A minibinder against an arsenite-transporting ATPase from Nocardioidaceae

The surface that the binder covered on this Nocardioidaceae arsenite-transporting ATPase was mostly helical, with a loop at one side, and mixed aliphatic side chains with small polar ones. The target sequence may represent only one domain of the protein.

Target sequence: MVSIRVFEPALCCNTGVCGEDVDQALVSFSADLEFLISQGVDISRHNLANDTAAFIQNPVVANFIGAVGSEGLPLVLVDNVAVLTGRYPTREMLVRYAGLASAGAKTLPLATVPSQGCCGGPSSSCC

Starting binder, 71 residues: SSSDDADKAEIIKLIKRLVRLVKAKNKKAAKKVARKIKKKAEKVPNLRKPVDIVVDTPIEIVAAAVGGDGG

In silico complex, binder last:
Amino acid sequence: MVSIRVFEPALCCNTGVCGEDVDQALVSFSADLEFLISQGVDISRHNLANDTAAFIQNPVVANFIGAVGSEGLPLVLVDNVAVLTGRYPTREMLVRYAGLASAGAKTLPLATVPSQGCCGGPSSSCC
Amino acid sequence: SSSDDADKAEIIKLIKRLVRLVKAKNKKAAKKVARKIKKKAEKVPNLRKPVDIVVDTPIEIVAAAVGGDGG
């Protein structure tokens, strides 16, 4: 079973600045993460603001942060190998990393989930 | 020697404590722990820069939350 680890920057809610486009990417990634977990994929997310120790514990991540800075996040590792930097992976990328989609690329579950605002409501603030 | 492994383990433990103090909004204790983390990381060359970068994030969060009371 491959391991997928997503090391993400501090969320905008942690820094007090949020943009609508950033919120949408986070909502999509969070839904995709939950989907892959439901499929038995060994995937986890690590946020710099509340899981800071994980960024030092993993030498691949620590070296990346030391070389590029936190602005290079998100960082995606598959079996501890960096495969994506600087953006959140799409569902199709995650499915490919997990080895789920190779047999049925055209049969991807359509992402027709009605994604409305993050945190549950059209009037809810993110966080 | 084995001091680098022990220093890394202590740094990780202190970072976990820092995050707990930030969650509790204890700015003074968080800053004190952050200074200790950075000082220990100075002795571990591969960790000096990444530790400095990652520790600043929780410190900025607690400063923003607590400093807002000054108005």

The covered patch ran from the target's loop at Leu48, Ala49 and Asn50, through helical Thr52, Ala53, Ile56 and Gln57, to Ala62, Ile65 and Gly66. The binder met it with helix 1 (Lys8, Ile12, Ile15, Lys16 and Val19) and helix 3 (Leu47, Lys49, Pro50, Val51, Ile53, Val54, Thr57 and Ile61). All structures and binding changes described here were computed, and none was observed experimentally. Every replacement was made in the binder, and each mutant was built on and compared with the incumbent, the best design up to that point.

When p.Ile12Val + p.Pro58Gln was introduced into the starting design, predicted binding improved. Binder Val12 lay against target Gln57, as the isoleucine had. Binder Pro58 had only grazed target Thr52, whereas the glutamine hydrogen-bonded to that residue and to the backbone of target Leu48 and Ala49. Binder Thr57 lost its contact with target Ala49. A glutamine amide can donate and accept hydrogen bonds, which suits exposed loop backbone, so it was the likelier source of the gain, although neither replacement was tested alone. Both were carried forward in the new incumbent.

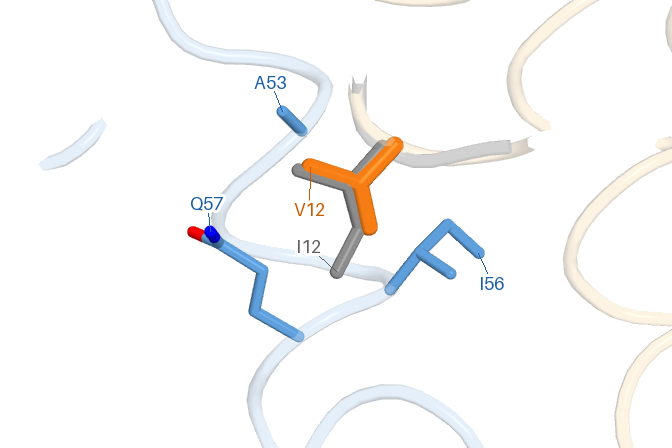
The binder's p.Ile12Val replacement beside target Ala53, Ile56 and Gln57, with the old side chain in gray, the new one in orange and target residues in blue. These views use one predicted model apiece and draw its polar contacts as dashes; the description keeps to bonds found in a majority of the models.

In the p.Val19Ala mutant, the modelled association was weaker than in the incumbent. The valine had brushed target Ala49, Asn50 and Thr52, while alanine made no steady contact. Binder Gln58 gained packing against target Thr52, but even so the mutant was dropped. Light as its touch was, the valine may have helped to cover this edge of the interface.

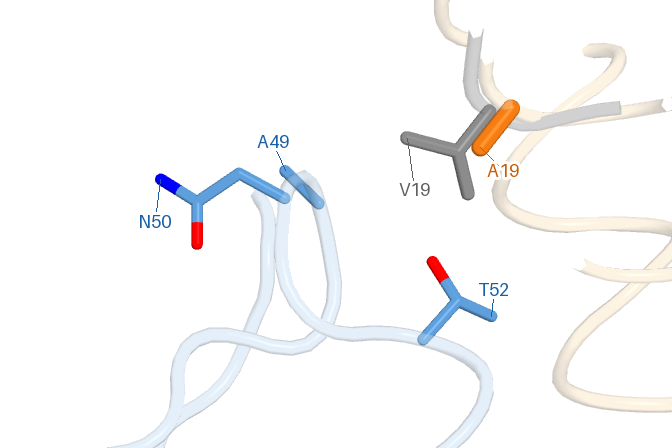
Binder p.Val19Ala near target Ala49, Asn50 and Thr52.

Engineered into the incumbent, p.Pro50Leu + p.Gln58Met greatly loosened predicted binding. Binder Pro50 had sat against target Ala62, Ile65 and Gly66, and leucine gave up the glycine while reaching Phe55 and Ile56. Binder Met58 rested on target Ala49 without any of the glutamine's hydrogen bonds. Contacts shifted elsewhere too, with binder Lys8 and Val12 both leaving target Gln57. Lost polar bonds and a pose disturbed by the bulkier leucine could each have contributed.

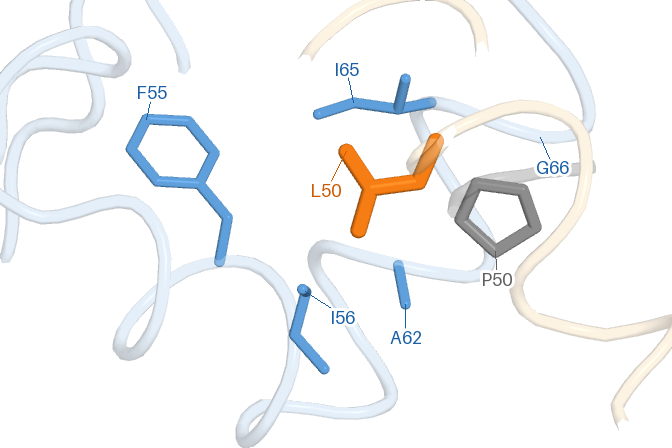
Binder p.Pro50Leu among target Phe55, Ile56, Ala62, Ile65 and Gly66.

With p.Thr57Glu in place, computed binding held about steady. The glutamate kept the threonine's contact with target Leu48 and added a hydrogen bond to target Ser70. An exposed hydrogen bond often gains little because it replaces bonds to water, which may have been the case here. The incumbent kept its threonine.

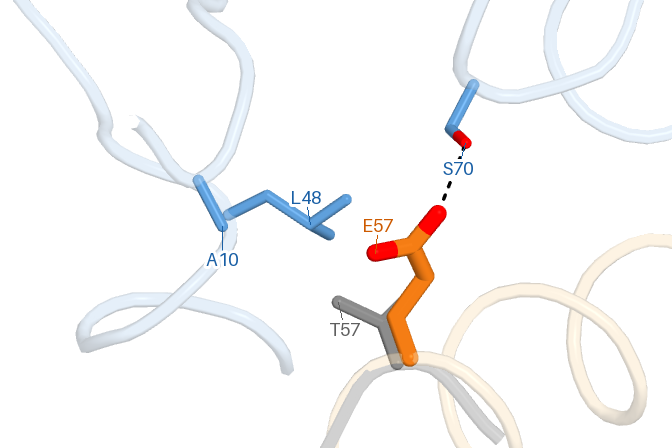
Binder p.Thr57Glu with target Ala10, Leu48 and Ser70.

The p.Val51Met + p.Ile53Thr mutant was predicted to bind far more weakly than the incumbent. Binder Met51 still met target Ile56, as the valine had, but binder Thr53 lay against target Gly69 and Ser70 instead of Ile65. Losing nonpolar cover on Ile65 may have been costly, or the long methionine may have fitted poorly. The pair did not separate these possibilities.

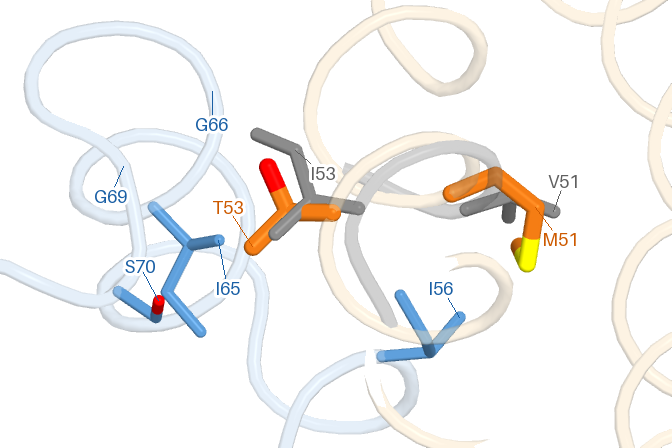
Binder p.Val51Met and p.Ile53Thr facing target Ile56, Ile65, Gly66, Gly69 and Ser70.

Adding p.Lys8Glu + p.Gln58Arg sharply loosened modelled binding. Binder Lys8 had lain along target Gln57 and hydrogen-bonded to its backbone. Glutamate, which cannot donate such a bond, only skimmed target Ile56 and Gln57. Binder Arg58 packed against target Ala49 and kept the backbone bond there, but lost the bonds to Leu48 and Thr52. Polar anchors at both ends of the patch were thus weakened together, and a new contact between binder Ile61 and target Ala10 did not compensate.

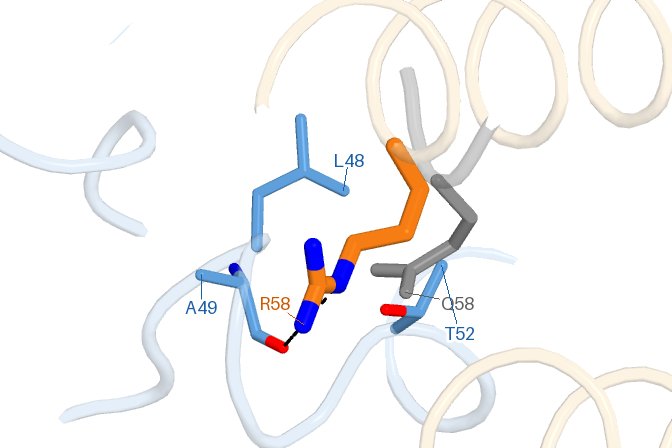
Binder p.Gln58Arg next to target Leu48, Ala49 and Thr52.

When p.Val19Leu + p.Ile61Asp was introduced, predicted binding declined. Binder Leu19 settled against target Asn50 more fully than the valine had. Binder Ile61 had covered target Ala49, whereas aspartate found no steady partner. A short, charged side chain is a poor match for an alanine methyl group, which made the aspartate a plausible cause, though the leucine could not be cleared.

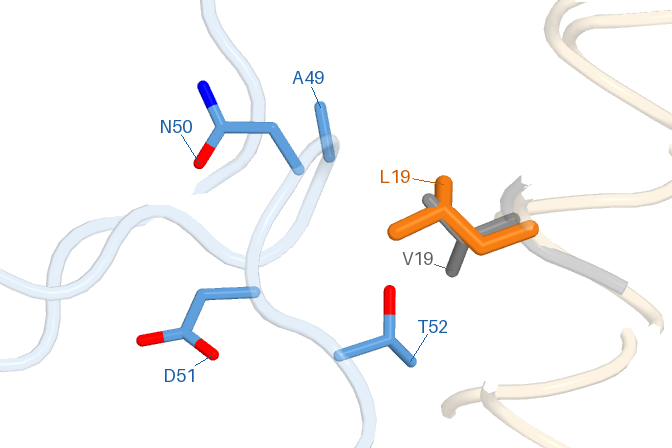
Binder p.Val19Leu near target Ala49, Asn50, Asp51 and Thr52.

In the p.Pro50Ile mutant, the computed association was far weaker than in the incumbent. Isoleucine retained target Ala62 and Ile65 but exchanged Gly66 for Ile56. At the same time, binder Leu47, Val51 and Val54 all lost their hold on target Ile56. This single replacement suggested that a larger side chain at binder position 50 propped helix 3 away from the target, gaining one contact at the expense of its neighbours.

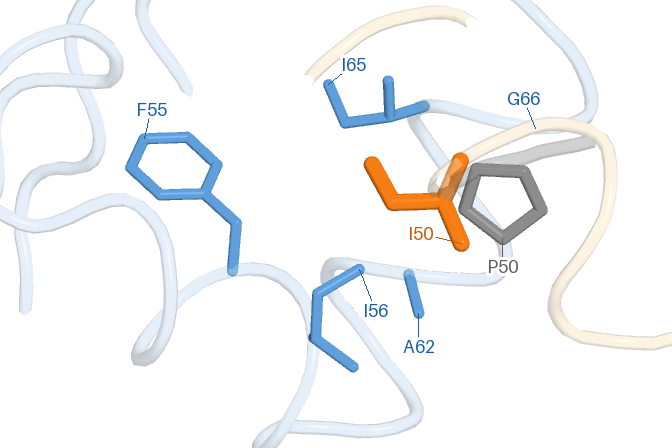
Binder p.Pro50Ile among target Phe55, Ile56, Ala62, Ile65 and Gly66.

Built into the incumbent, p.Lys23Asn essentially preserved predicted binding. The lysine, on helix 1, had only just reached target Asn50, and the shorter asparagine had no steady contact. That peripheral touch apparently mattered little, and the replacement was not retained.

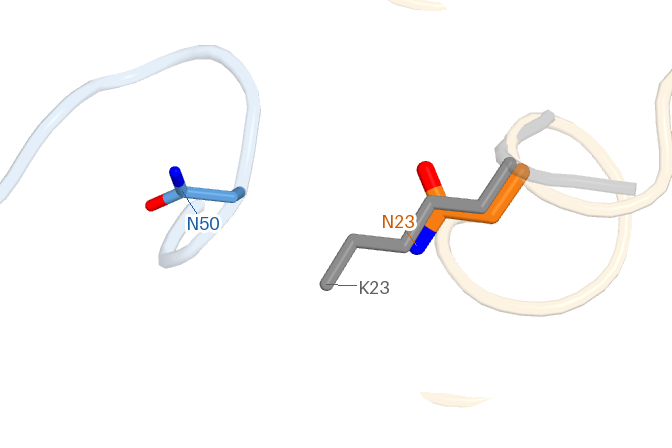
Binder p.Lys23Asn near target Asn50.

When p.Ile53Val was introduced, modelled binding was about unchanged, and the incumbent stayed. Valine kept the isoleucine's contact with target Ile65 and also touched Gly69 and Ser70. Threonine, of similar shape but polar, had lost Ile65 in the earlier double mutant. This hinted that nonpolar character mattered more than length at binder position 53.

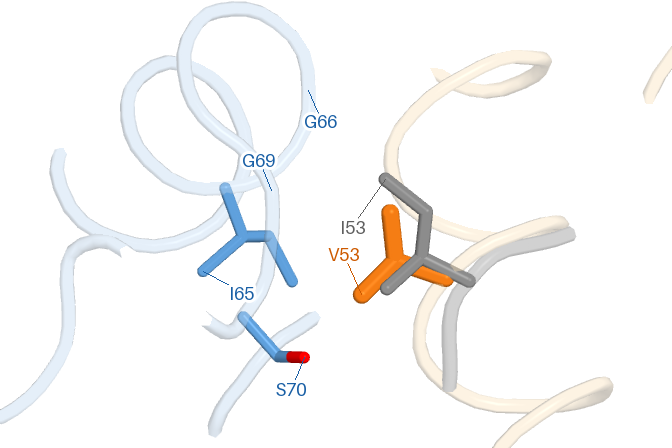
Binder p.Ile53Val with target Ile65, Gly66, Gly69 and Ser70.

The p.Lys16Tyr + p.Ile61Trp mutant had weaker predicted binding than the incumbent. Binder Tyr16 rested on target Ala53, as the lysine had, and binder Trp61 kept target Ala49 while extending to Asn14 and Thr15. The contacts did not explain the decline, and neither aromatic residue was tested separately.

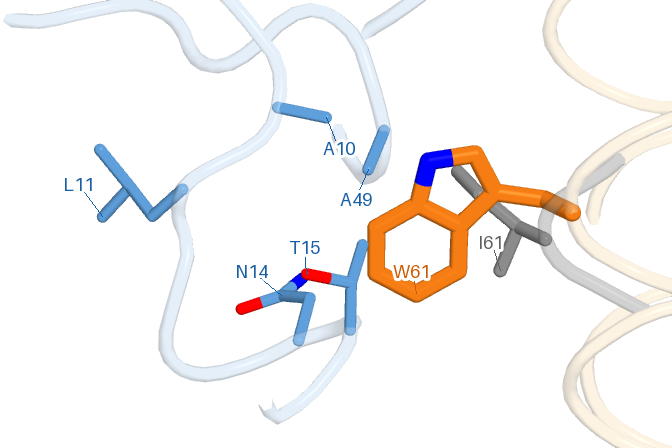
Binder p.Ile61Trp beside target Ala10, Leu11, Asn14, Thr15 and Ala49.

Engineered into the incumbent, p.Val19Ser + p.Pro50Trp severely loosened predicted binding. The complex could no longer be modelled reliably, so no new contacts could be assigned. Tryptophan was probably too large for the proline's place against target Ala62, Ile65 and Gly66. Shrinking binder Val19 had already proved unfavorable, so the serine may have added to the loss.

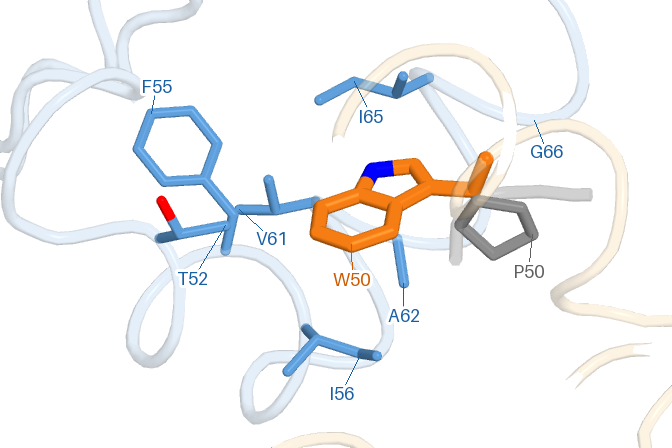
Binder p.Pro50Trp with target Thr52, Phe55, Ile56, Ala62, Ile65 and Gly66.

On introduction of p.Pro50Ala + p.Ala63Ile, computed binding stayed roughly level. Binder Ala50 kept only target Ala62 of the proline's partners, and binder position 63 had no steady target contact before or after. Unless the isoleucine compensated indirectly, position 50 tolerated a smaller side chain much better than a larger one. Neither replacement was carried forward.

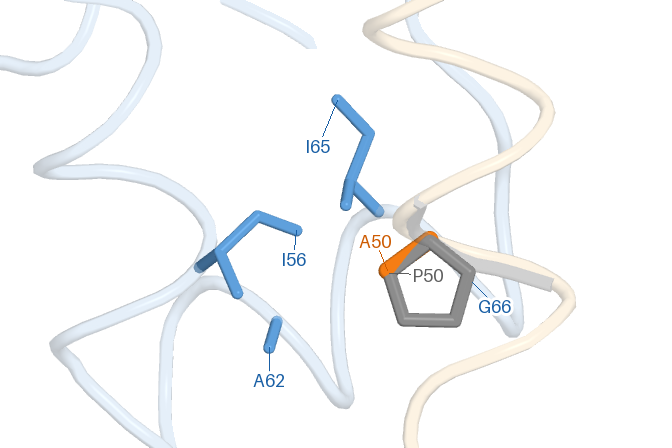
Binder p.Pro50Ala facing target Ile56, Ala62, Ile65 and Gly66.

In the p.Ile15Val + p.Pro50Val mutant, the predicted association was weaker than in the incumbent. Binder Val15 met target Thr52, Ala53 and Ile56, just as the isoleucine had. Binder Val50 kept target Ala62 and Ile65 but lost Gly66, and binder Val51 came away from target Ile56. This resembled a milder form of the disturbance caused by isoleucine at position 50, although the shorter side chain at 15 may have shared responsibility.

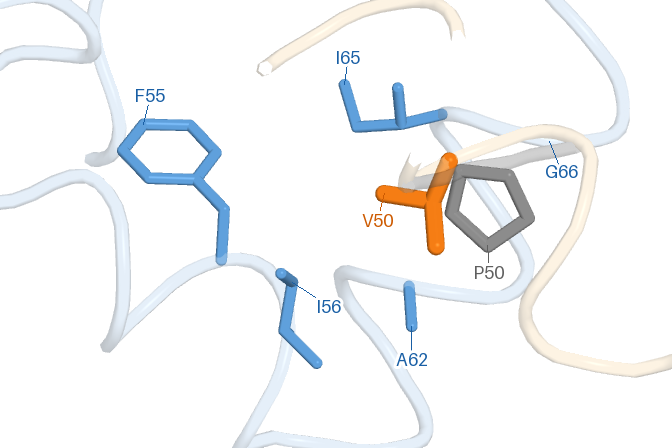
Binder p.Pro50Val among target Phe55, Ile56, Ala62, Ile65 and Gly66.

The combination p.Lys8Arg + p.Pro50Leu greatly loosened modelled binding. Binder Arg8 made its backbone hydrogen bond to target Ile56 instead of Gln57, and lay against both residues and Pro59. Binder Leu50 again reached target Phe55 and Ile56 and left Gly66. Although binder Val12 gained target Ile56, binder Val51 and Val54 lost it, and binder Ile53 lost target Ile65. The disrupted packing along helix 3 pointed toward the leucine, but the arginine's own effect remained unknown.

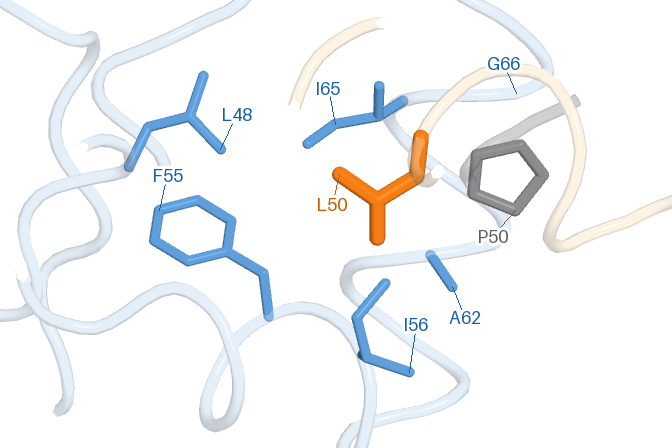
Binder p.Pro50Leu with target Leu48, Phe55, Ile56, Ala62, Ile65 and Gly66.

When p.Ser2Pro was introduced, predicted binding improved. Neither serine nor proline made steady contact with the target, so the interface offered no explanation. Proline is often well accommodated at the start of a helix and might have steadied the beginning of helix 1, but that was conjecture. This mutant became the incumbent.

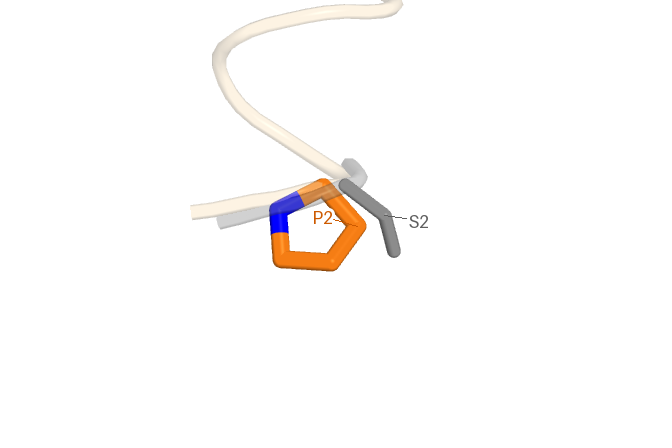
Binder p.Ser2Pro, with no target residue close enough to be drawn.

In the p.Leu47Met + p.Pro50Leu mutant, the computed association was far weaker than in the incumbent. Binder Leu47 had rested on target Ile56 and binder Pro50 on target Ala62, Ile65 and Gly66, but the mutant had no trustworthy bound arrangement to compare. The result matched the other mutants carrying Leu50 and said little about the methionine itself.

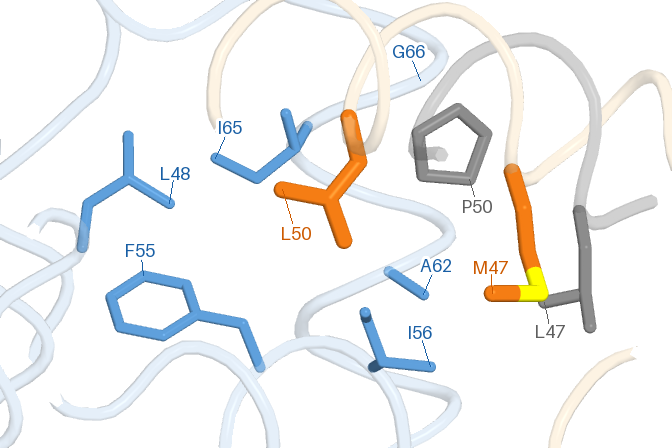
Binder p.Leu47Met and p.Pro50Leu with target Leu48, Phe55, Ile56, Ala62, Ile65 and Gly66.

Engineered into the incumbent, p.Lys49Arg left predicted binding much as it was. Both side chains lay against target Gly66, and arginine also hydrogen-bonded to its backbone, as the lysine had in the starting design. Either long, basic residue seemed to serve, and the lysine was kept.

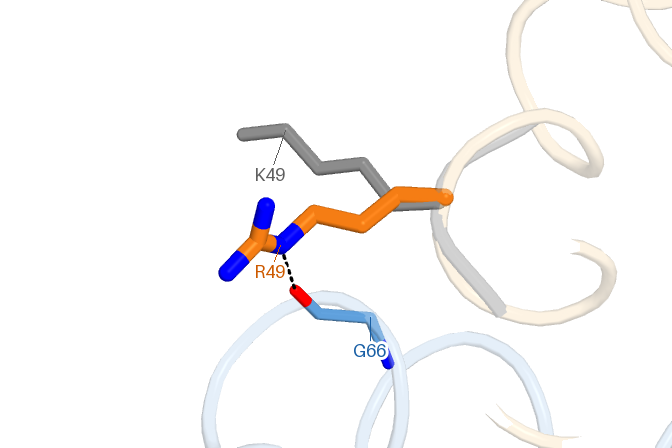
Binder p.Lys49Arg beside target Gly66.

When p.Val54Lys was introduced, predicted binding fell steeply. The valine had nestled against target Leu48, Thr52 and Ile56, and with lysine no dependable bound structure emerged. A long, charged side chain in this largely nonpolar spot probably brought both crowding and the cost of burying a charge.

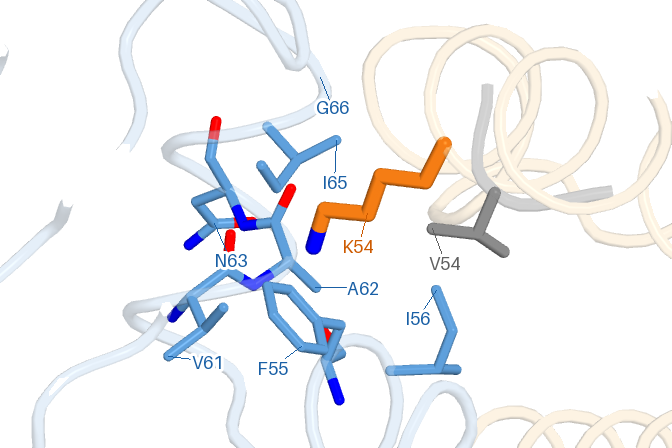
Binder p.Val54Lys laid onto the incumbent's pose, with target Phe55, Ile56, Val61, Ala62, Ile65 and Gly66.

The best design overall carried p.Ser2Pro + p.Ile12Val + p.Pro58Gln. It was predicted to bind far better than the starting design, and its interface was modelled with confidence.

Final binder sequence: SPSDDADKAEIVKLIKRLVRLVKAKNKKAAKKVARKIKKKAEKVPNLRKPVDIVVDTQIEIVAAAVGGDGG

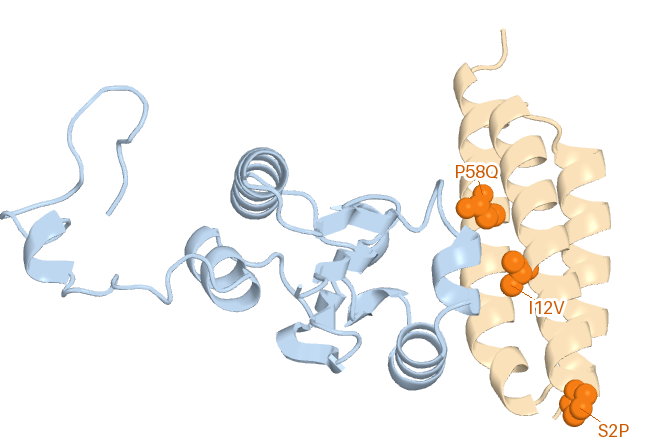
The whole final complex, with the target in pale blue, the binder in pale orange and side chains that differ from the start as orange spheres.

The predictions favored a close-fitting aliphatic center. Binder Ile15, Leu47, Val51 and Val54 gathered around target Ile56, while isoleucine or valine at binder position 53 covered target Ile65. Binder position 50 called for a compact residue against target Ala62, preferably proline and possibly alanine. Around this center, the favored designs had Gln58 bonding to target Leu48, Ala49 and Thr52, and Lys8 bonding to the backbone of target Gln57, though both were tested only in double mutants. Binder Val19 and Ile61 supplied modest nonpolar cover for the target loop, and positions 23, 49 and 57 each tolerated the polar alternative tried.

The clearest things to avoid, according to the predictions, were bulk at binder position 50, lysine at 54 and trimming 19 to alanine. Paired replacements also cautioned against acidic residues at 8 and 61, threonine at 53 and giving up the glutamine at 58. Extra contacts were of little value in themselves, especially when they displaced the packing around target Ile56.